Designing a minibinder against a BolA family regulator

The target is a BolA family transcriptional regulator from Nitrobacter sp. 62-13.

Target sequence: MSSHPTDFQGSVIDALREAIEQQIDNSQARVDGGGGHFNIDVTSPVFAGMSTLERQRLVYGAIAHLMRGDRPPVHAVDSLKTRTPAAS

Starting binder: NAAKKAKKLIKKVLKLLKKLAKGDDSEAKEEARSVVREAFKIFDDDDDDFNPFINVLFQLKGALNKESYSKSEFRDIQKRVVKALKEYEKELQ

Predicted structure:
């Protein structure tokens, strides 16, 4: 039994940001969008030395629970950018 | 260039999406899962920041792993694959 079924439409942006920042060390996520389609921009030193696919797998892994199921709040990530905070 | 190597696989994905946009075809789904895995193996070796296929392939992977079938979801993915192929061809000139 889930503890709090809430209206994800009003808080999906927050859920995405929180999931990324909880899972990816020292990260800052900026999220916008709606209607099941979102743009995500993540900064973290963890990305240093990773390929683009490795970085995207890490982010997609962090948000997978929001994309899973038959009626998920996230249908697609239209733009995913991953950055390091400084040249590493 | 990984996107060039994967282009044949992406066109195969598009053909499978034409079937999946019309109905719940379990053989097409299984073949699509295999093609997506093959494409990601090619992309694993790529350091190139330009690859217009990655996001749509993640969306397709998610759709293929759902217990239910959504025609409209596969139609959306089909449109995004066509757009990604056009973007890739434009970058090649």
């Amino acid at each position: 039994m889930s503890s709090h079924p809430t209206d994800f439409q009003g808080s999906v942006i927050d859920a995405l940001r929180e999931a990324i920042e909880q899972q990816i060390d020292n990260s800052q996520a900026r999220v916008d969008g709606g209607g099941g389609h979102f743009n995500i921009d993540v900064t973290s030193p963890v990305f240093a030395g990773m390929s683009t696919l490795e970085r995207q797998r890490l982010v997609y892994g962090a948000i997978a629970h929001l994309m899973r199921g038959d009626r998920p709040p996230v249908h697609a990530v239209d733009s995913l950018k991953t950055r390091t905070p400084a040249a590493s | 260039n990984a996107a060039k190597k994967a282009k044949k696989l992406i066109k195969k994905v598009l053909k499978l999406l034409k079937k999946l946009a019309k109905g719940d075809d379990s053989e097409a789904k299984e073949e699509a899962r295999s093609v997506v895995r093959e494409a990601f193996k090619i992309f694993d070796d790529d350091d190139d920041d330009f690859n217009p296929f990655i996001n749509v392939l993640f969306q397709l992977k998610g759709a293929l792993n759902k217990e239910s079938y959504s025609k409209s979801e596969f139609r959306d993915i089909q449109k995004r694959v066509v757009k990604a192929l056009k973007e890739y061809e434009k970058e090649l000139q």

All structures and binding changes described here are computed predictions, not measurements.

1. Q: What does Phe40Trp do in the binder's second helix, where Phe40 rests against the target's Leu53? A: It is predicted to weaken binding, and the model finds no convincing placement for the binder. Tryptophan's larger ring may not fit beside Leu53. The starting design remains the reference, the design each variant builds on and is compared with.

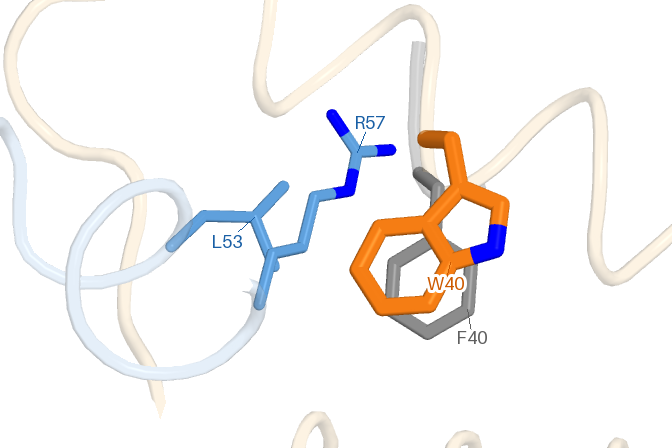
Phe40Trp overlaid on the earlier pose near target Leu53 and Arg57, with the old side chain gray, the new one orange and target residues blue. In every panel, a dashed line is a polar contact in that particular model; the description keeps to bonds found in a majority of the models.

2. Q: Arg80, in the binder's fourth helix, forms a salt bridge with the target's Asp78. How does Arg80Ile fare? A: The variant is a better predicted binder and becomes the reference. Ile80 only grazes target Ala76, Val77 and Asp78, but hydrogen bonds appear elsewhere: binder Asn55 bonds to target Gln56 and Val77, and binder Gln59 to target Tyr60. Removing the long arginine may let the third helix settle more snugly.

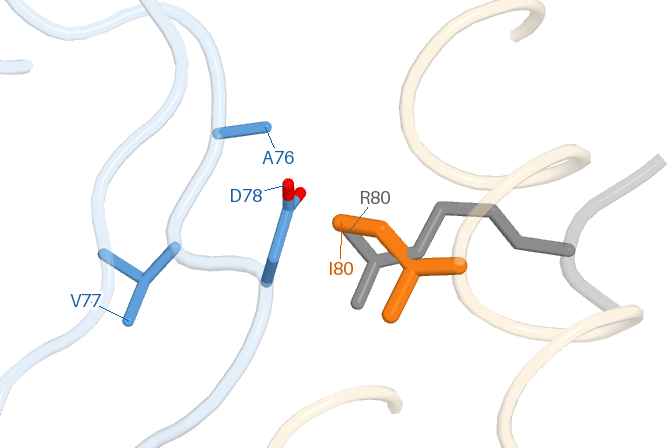
Arg80Ile beside target Ala76, Val77 and Asp78.

3. Q: Gln59, in the binder's third helix, lies against target Tyr60, Met67 and Val77, hydrogen bonding to Tyr60 and the Val77 backbone. Asp76, in the fourth helix, leans on target His37. What follows from Gln59Ala with Asp76Glu? A: Predicted binding weakens sharply, leaving no reliable pose. Alanine cannot make glutamine's side-chain hydrogen bonds, a plausible cause, though the longer glutamate could also contribute.

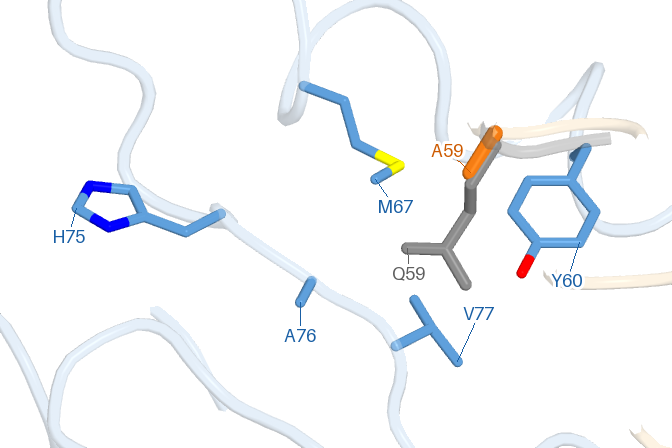
Gln59Ala overlaid on the earlier pose near target Tyr60, Met67, His75, Ala76 and Val77.

4. Q: What about Phe40Ile, which puts a branched aliphatic group where the binder's ring meets target Leu53? A: This is a much poorer predicted binder, with no dependable docking. Since both a larger and a smaller hydrophobic residue have fallen short, shape probably matters here as well as greasiness.

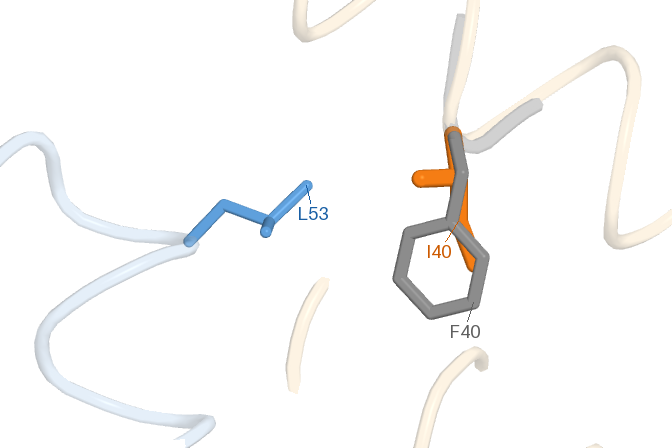
Phe40Ile overlaid on the earlier pose beside target Leu53.

5. Q: In the reference, binder Asp44 just brushes target Leu53, while Ile54 in the third helix nestles against target Thr52, Leu53 and Gln56. How do Asp44Glu and Ile54Ala do together? A: The pair is predicted to weaken binding greatly, and the complex becomes uncertain. Losing isoleucine's bulk against the target helix seems the likelier cause, but neither mutation is tested alone.

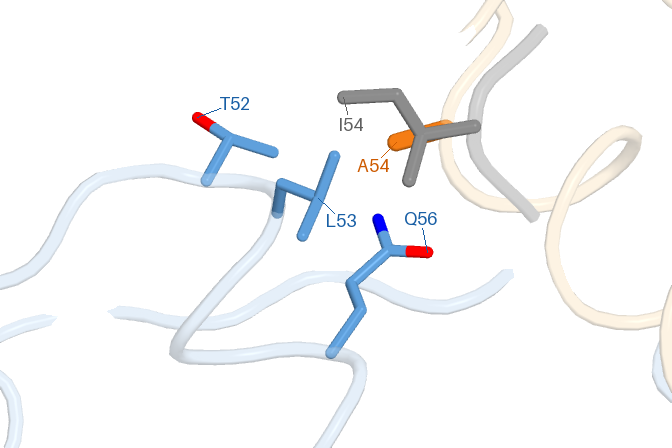
Ile54Ala overlaid on the earlier pose near target Thr52, Leu53 and Gln56.

6. Q: With Ile80 in the binder and Phe40 still against target Leu53, what does Phe40Trp do? A: It makes a far poorer predicted binder, again without a credible pose. The change at position 80 apparently does nothing to accommodate the bigger ring.

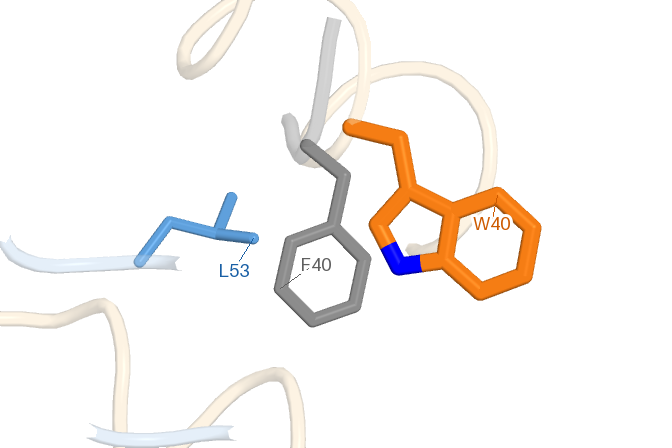
Phe40Trp overlaid on the earlier pose beside target Leu53.

7. Q: How does Gln59His affect the binder position that hydrogen bonds to target Tyr60 and the Val77 backbone? A: Binding is predicted to weaken severely, and the binder's placement is unresolved. Histidine can donate and accept hydrogen bonds, but its rigid ring probably cannot reproduce the geometry of glutamine's flexible amide.

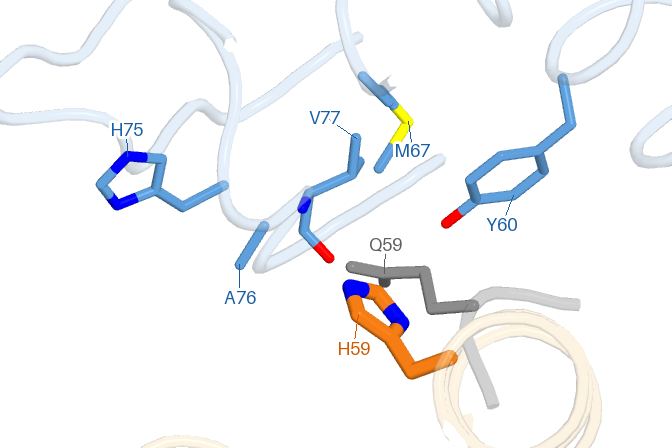
Gln59His among target Tyr60, Met67, His75, Ala76 and Val77.

8. Q: Binder Phe40 contacts target Leu53, and binder Asp76 contacts target His37. What happens with Phe40Leu and Asp76Leu? A: The result is a much poorer predicted binder that the model cannot dock with confidence. One site loses an aromatic ring and the other a charge, and this variant cannot separate their effects.

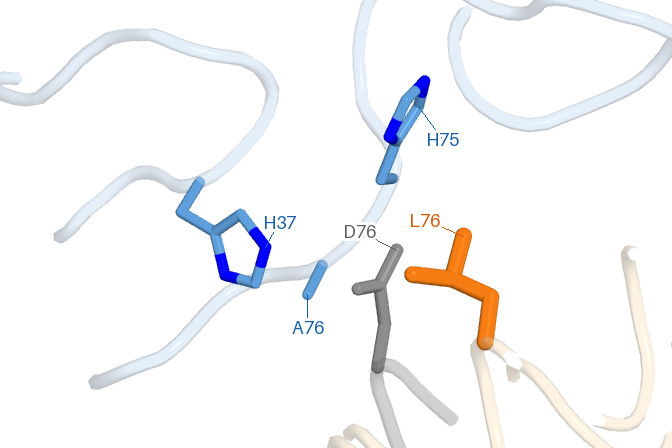
Asp76Leu near target His37, His75 and Ala76.

9. Q: Phe58, in the binder's third helix, lies across target Leu53, Gln56, Arg57 and Tyr60. What is the effect of Phe58Thr? A: A large loss of binding is predicted, with no trustworthy pose. A small polar threonine likely leaves bare much of the helical surface that the ring covers.

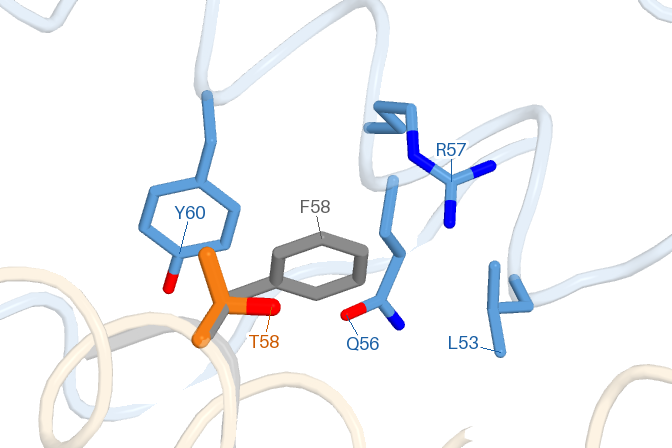
Phe58Thr overlaid on the earlier pose near target Leu53, Gln56, Arg57 and Tyr60.

10. Q: Asp48, early in the binder's third helix, makes only glancing contact with target Thr52. What does Asp48Leu bring? A: It is predicted to weaken binding drastically, and no clear docking emerges. So light a contact does not explain the loss. Aspartate often stabilizes the start of a helix, so its role may be partly structural.

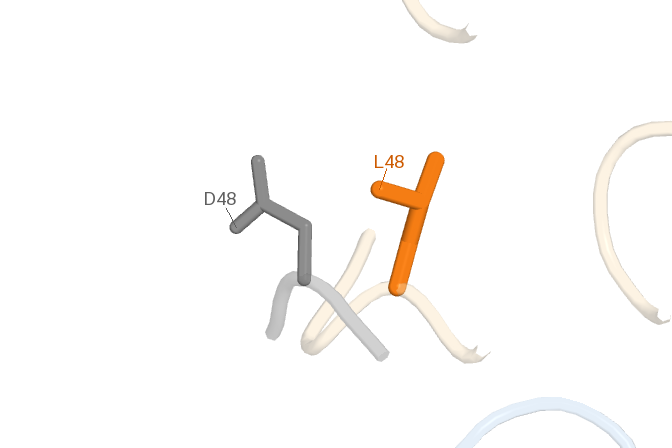
Asp48Leu overlaid on the earlier pose, with no target residue near enough to draw.

11. Q: How does Asp76Leu behave alone, replacing the binder aspartate that rests on target His37? A: It gives a far poorer predicted binder with an uncertain pose. This mutation is therefore damaging even without Phe40Leu. Leucine is similar in shape to aspartate, which suggests that polarity or charge matters beside the histidine.

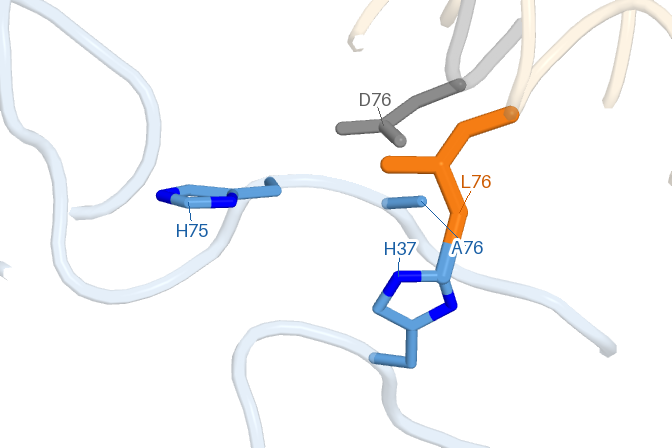
Asp76Leu beside target His37, His75 and Ala76.

12. Q: What does Gln59Arg do where the binder's glutamine meets target Tyr60, Met67 and Val77? A: Predicted binding is much weaker, and the model settles on no arrangement. Arginine offers hydrogen bond donors, but it is longer, charged and lacks a side-chain acceptor, any of which could make it a mismatch.

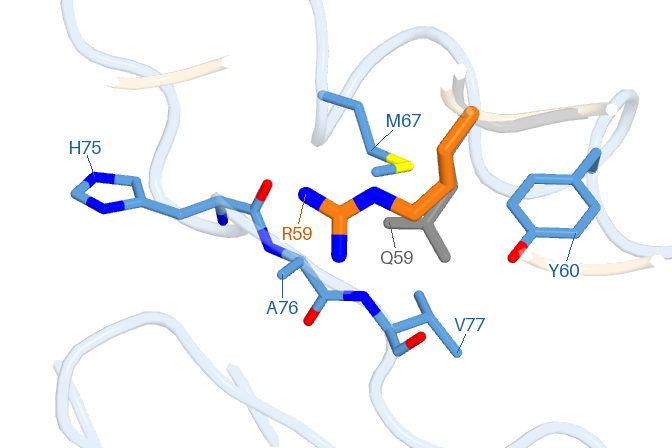
Gln59Arg overlaid on the earlier pose near target Tyr60, Met67, His75, Ala76 and Val77.

13. Q: And Gln59Tyr, which sets a phenol ring in that binder position beside target Tyr60, Met67 and Val77? A: This too is a far poorer predicted binder, lacking a reliable pose. With histidine, arginine and tyrosine each unfavorable, the site appears to need glutamine's particular size and bonding pattern.

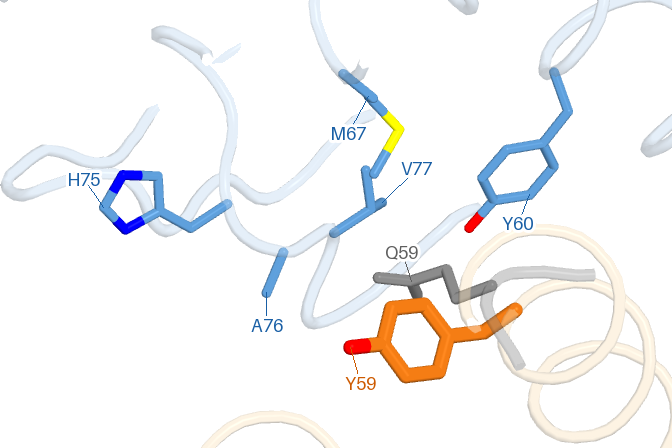
Gln59Tyr overlaid on the earlier pose near target Tyr60, Met67, His75, Ala76 and Val77.

14. Q: Asn51, in the binder's third helix, has no consistent contact with the target. What comes of Asn51Ala? A: It is predicted to strengthen binding greatly, and the variant becomes the reference. The Ala51 backbone hydrogen bonds to target Gln56. Binder Asp48 also gains a hydrogen bond to target Thr52, and binder Lys66 gains one to the backbone of target Gly69. Small and helix-favoring, alanine may steady this helix and let it approach more closely.

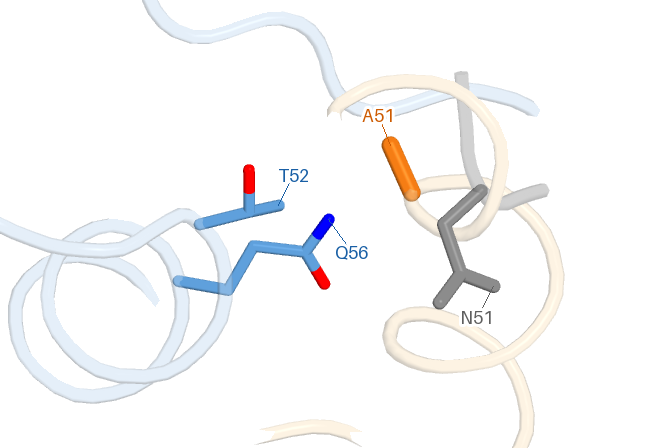
Asn51Ala near target Thr52 and Gln56.

15. Q: Asp44, in the binder's second helix, skims target Ser51 and Leu53, while Glu73 in the fourth helix has no lasting target contact. How do Asp44Lys and Glu73Met fare? A: Together they make a better predicted binder, and both carry forward into the reference. The Lys44 backbone hydrogen bonds to target Ser51, and Met73 lightly touches target His75. Shedding negative charge or adding these contacts may help, but neither mutation can be credited separately.

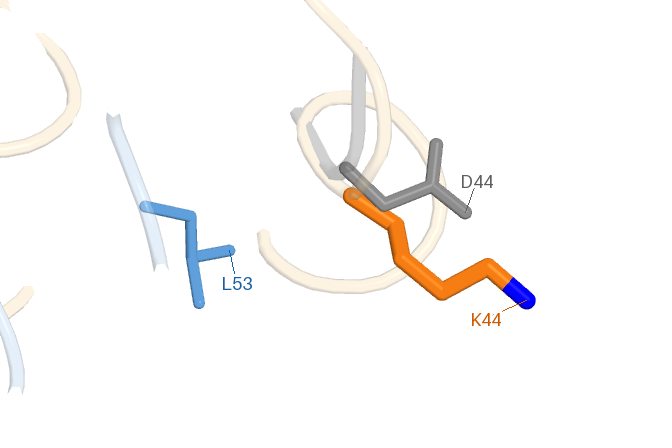
Asp44Lys beside target Leu53.

16. Q: In the binder's fourth helix, Ser72 grazes target His4, and Asp76 now hydrogen bonds to target His4 and His37. What is the effect of Ser72Ile with Asp76Lys? A: The combination is predicted to weaken binding heavily, leaving the pose in doubt. Lysine cannot accept hydrogen bonds as aspartate does, which fits the earlier leucine result, although the bulkier Ile72 may share the blame.

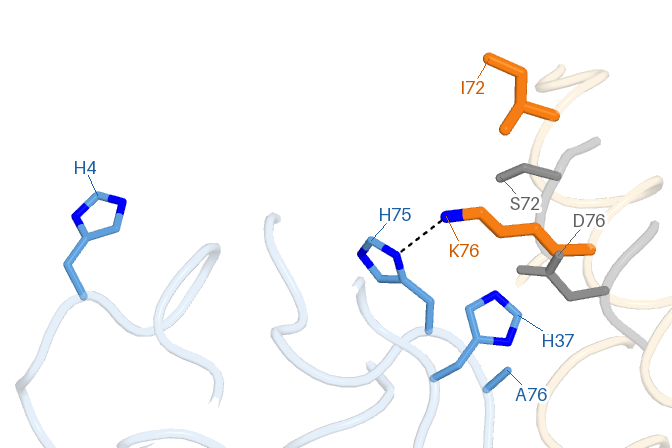
Asp76Lys and Ser72Ile near target His4, His37, His75 and Ala76.

17. Q: Asp46, in the loop between the binder's second and third helices, brushes target Ser51 and Thr52. What does Asp46Ala do? A: It is predicted to strengthen binding and is kept. Ala46 makes only faint contact with Thr52, so the contacts do not explain the gain. Less charge repulsion within this aspartate-rich stretch is one possibility.

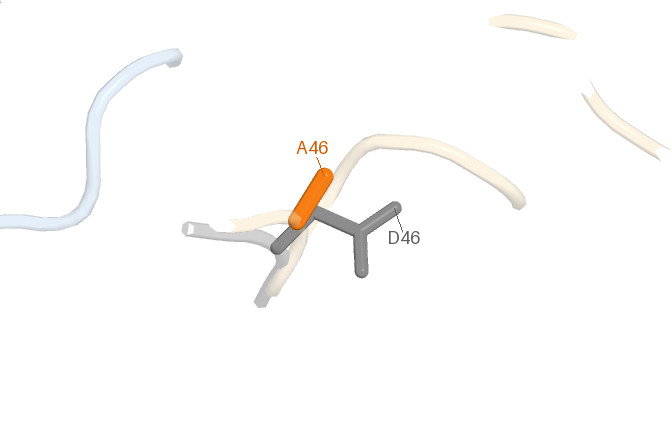
Asp46Ala, with no target residue near enough to draw.

The best design overall carries Asp44Lys, Asp46Ala, Asn51Ala, Glu73Met and Arg80Ile. It is a far better predicted binder than the starting design, with a confidently modelled interface.

Final binder: NAAKKAKKLIKKVLKLLKKLAKGDDSEAKEEARSVVREAFKIFKDADDDFAPFINVLFQLKGALNKESYSKSMFRDIQKIVVKALKEYEKELQ

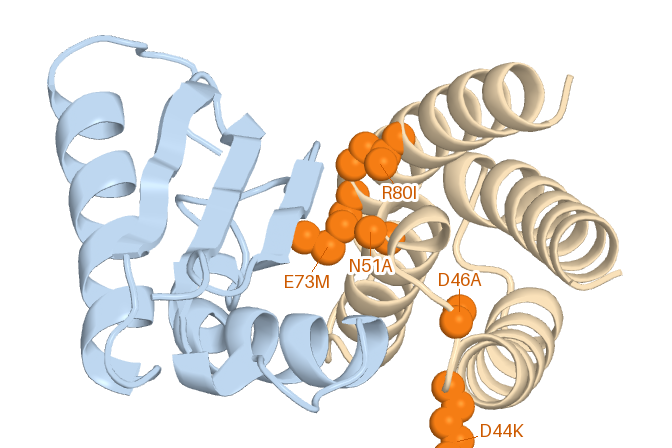
The final complex, with the target pale blue, the binder pale orange and side chains that differ from the start as orange spheres.

So what does this target want? The predictions favor hydrophobic cover for its helix from Thr52 to Tyr60, supplied by the binder's Phe40, Ile54 and Phe58. Around that patch they favor well-placed polar groups: binder Gln59 and Asn55 bonding to target Tyr60 and the Val77 backbone, Asp48 to target Thr52, and Asp76 beside target His37. The binder's loop residues Lys66 and Ser68 add hydrogen bonds to the target loop from Met67 to Asp70.

At the margins, the predictions favor alanine at binder positions 51 and 46, isoleucine over a salt-bridging arginine at 80, and Lys44 with Met73 as a pair. They argue against resizing Phe40, shrinking Phe58 and probably Ile54, replacing Gln59, or putting leucine in place of Asp48 or Asp76.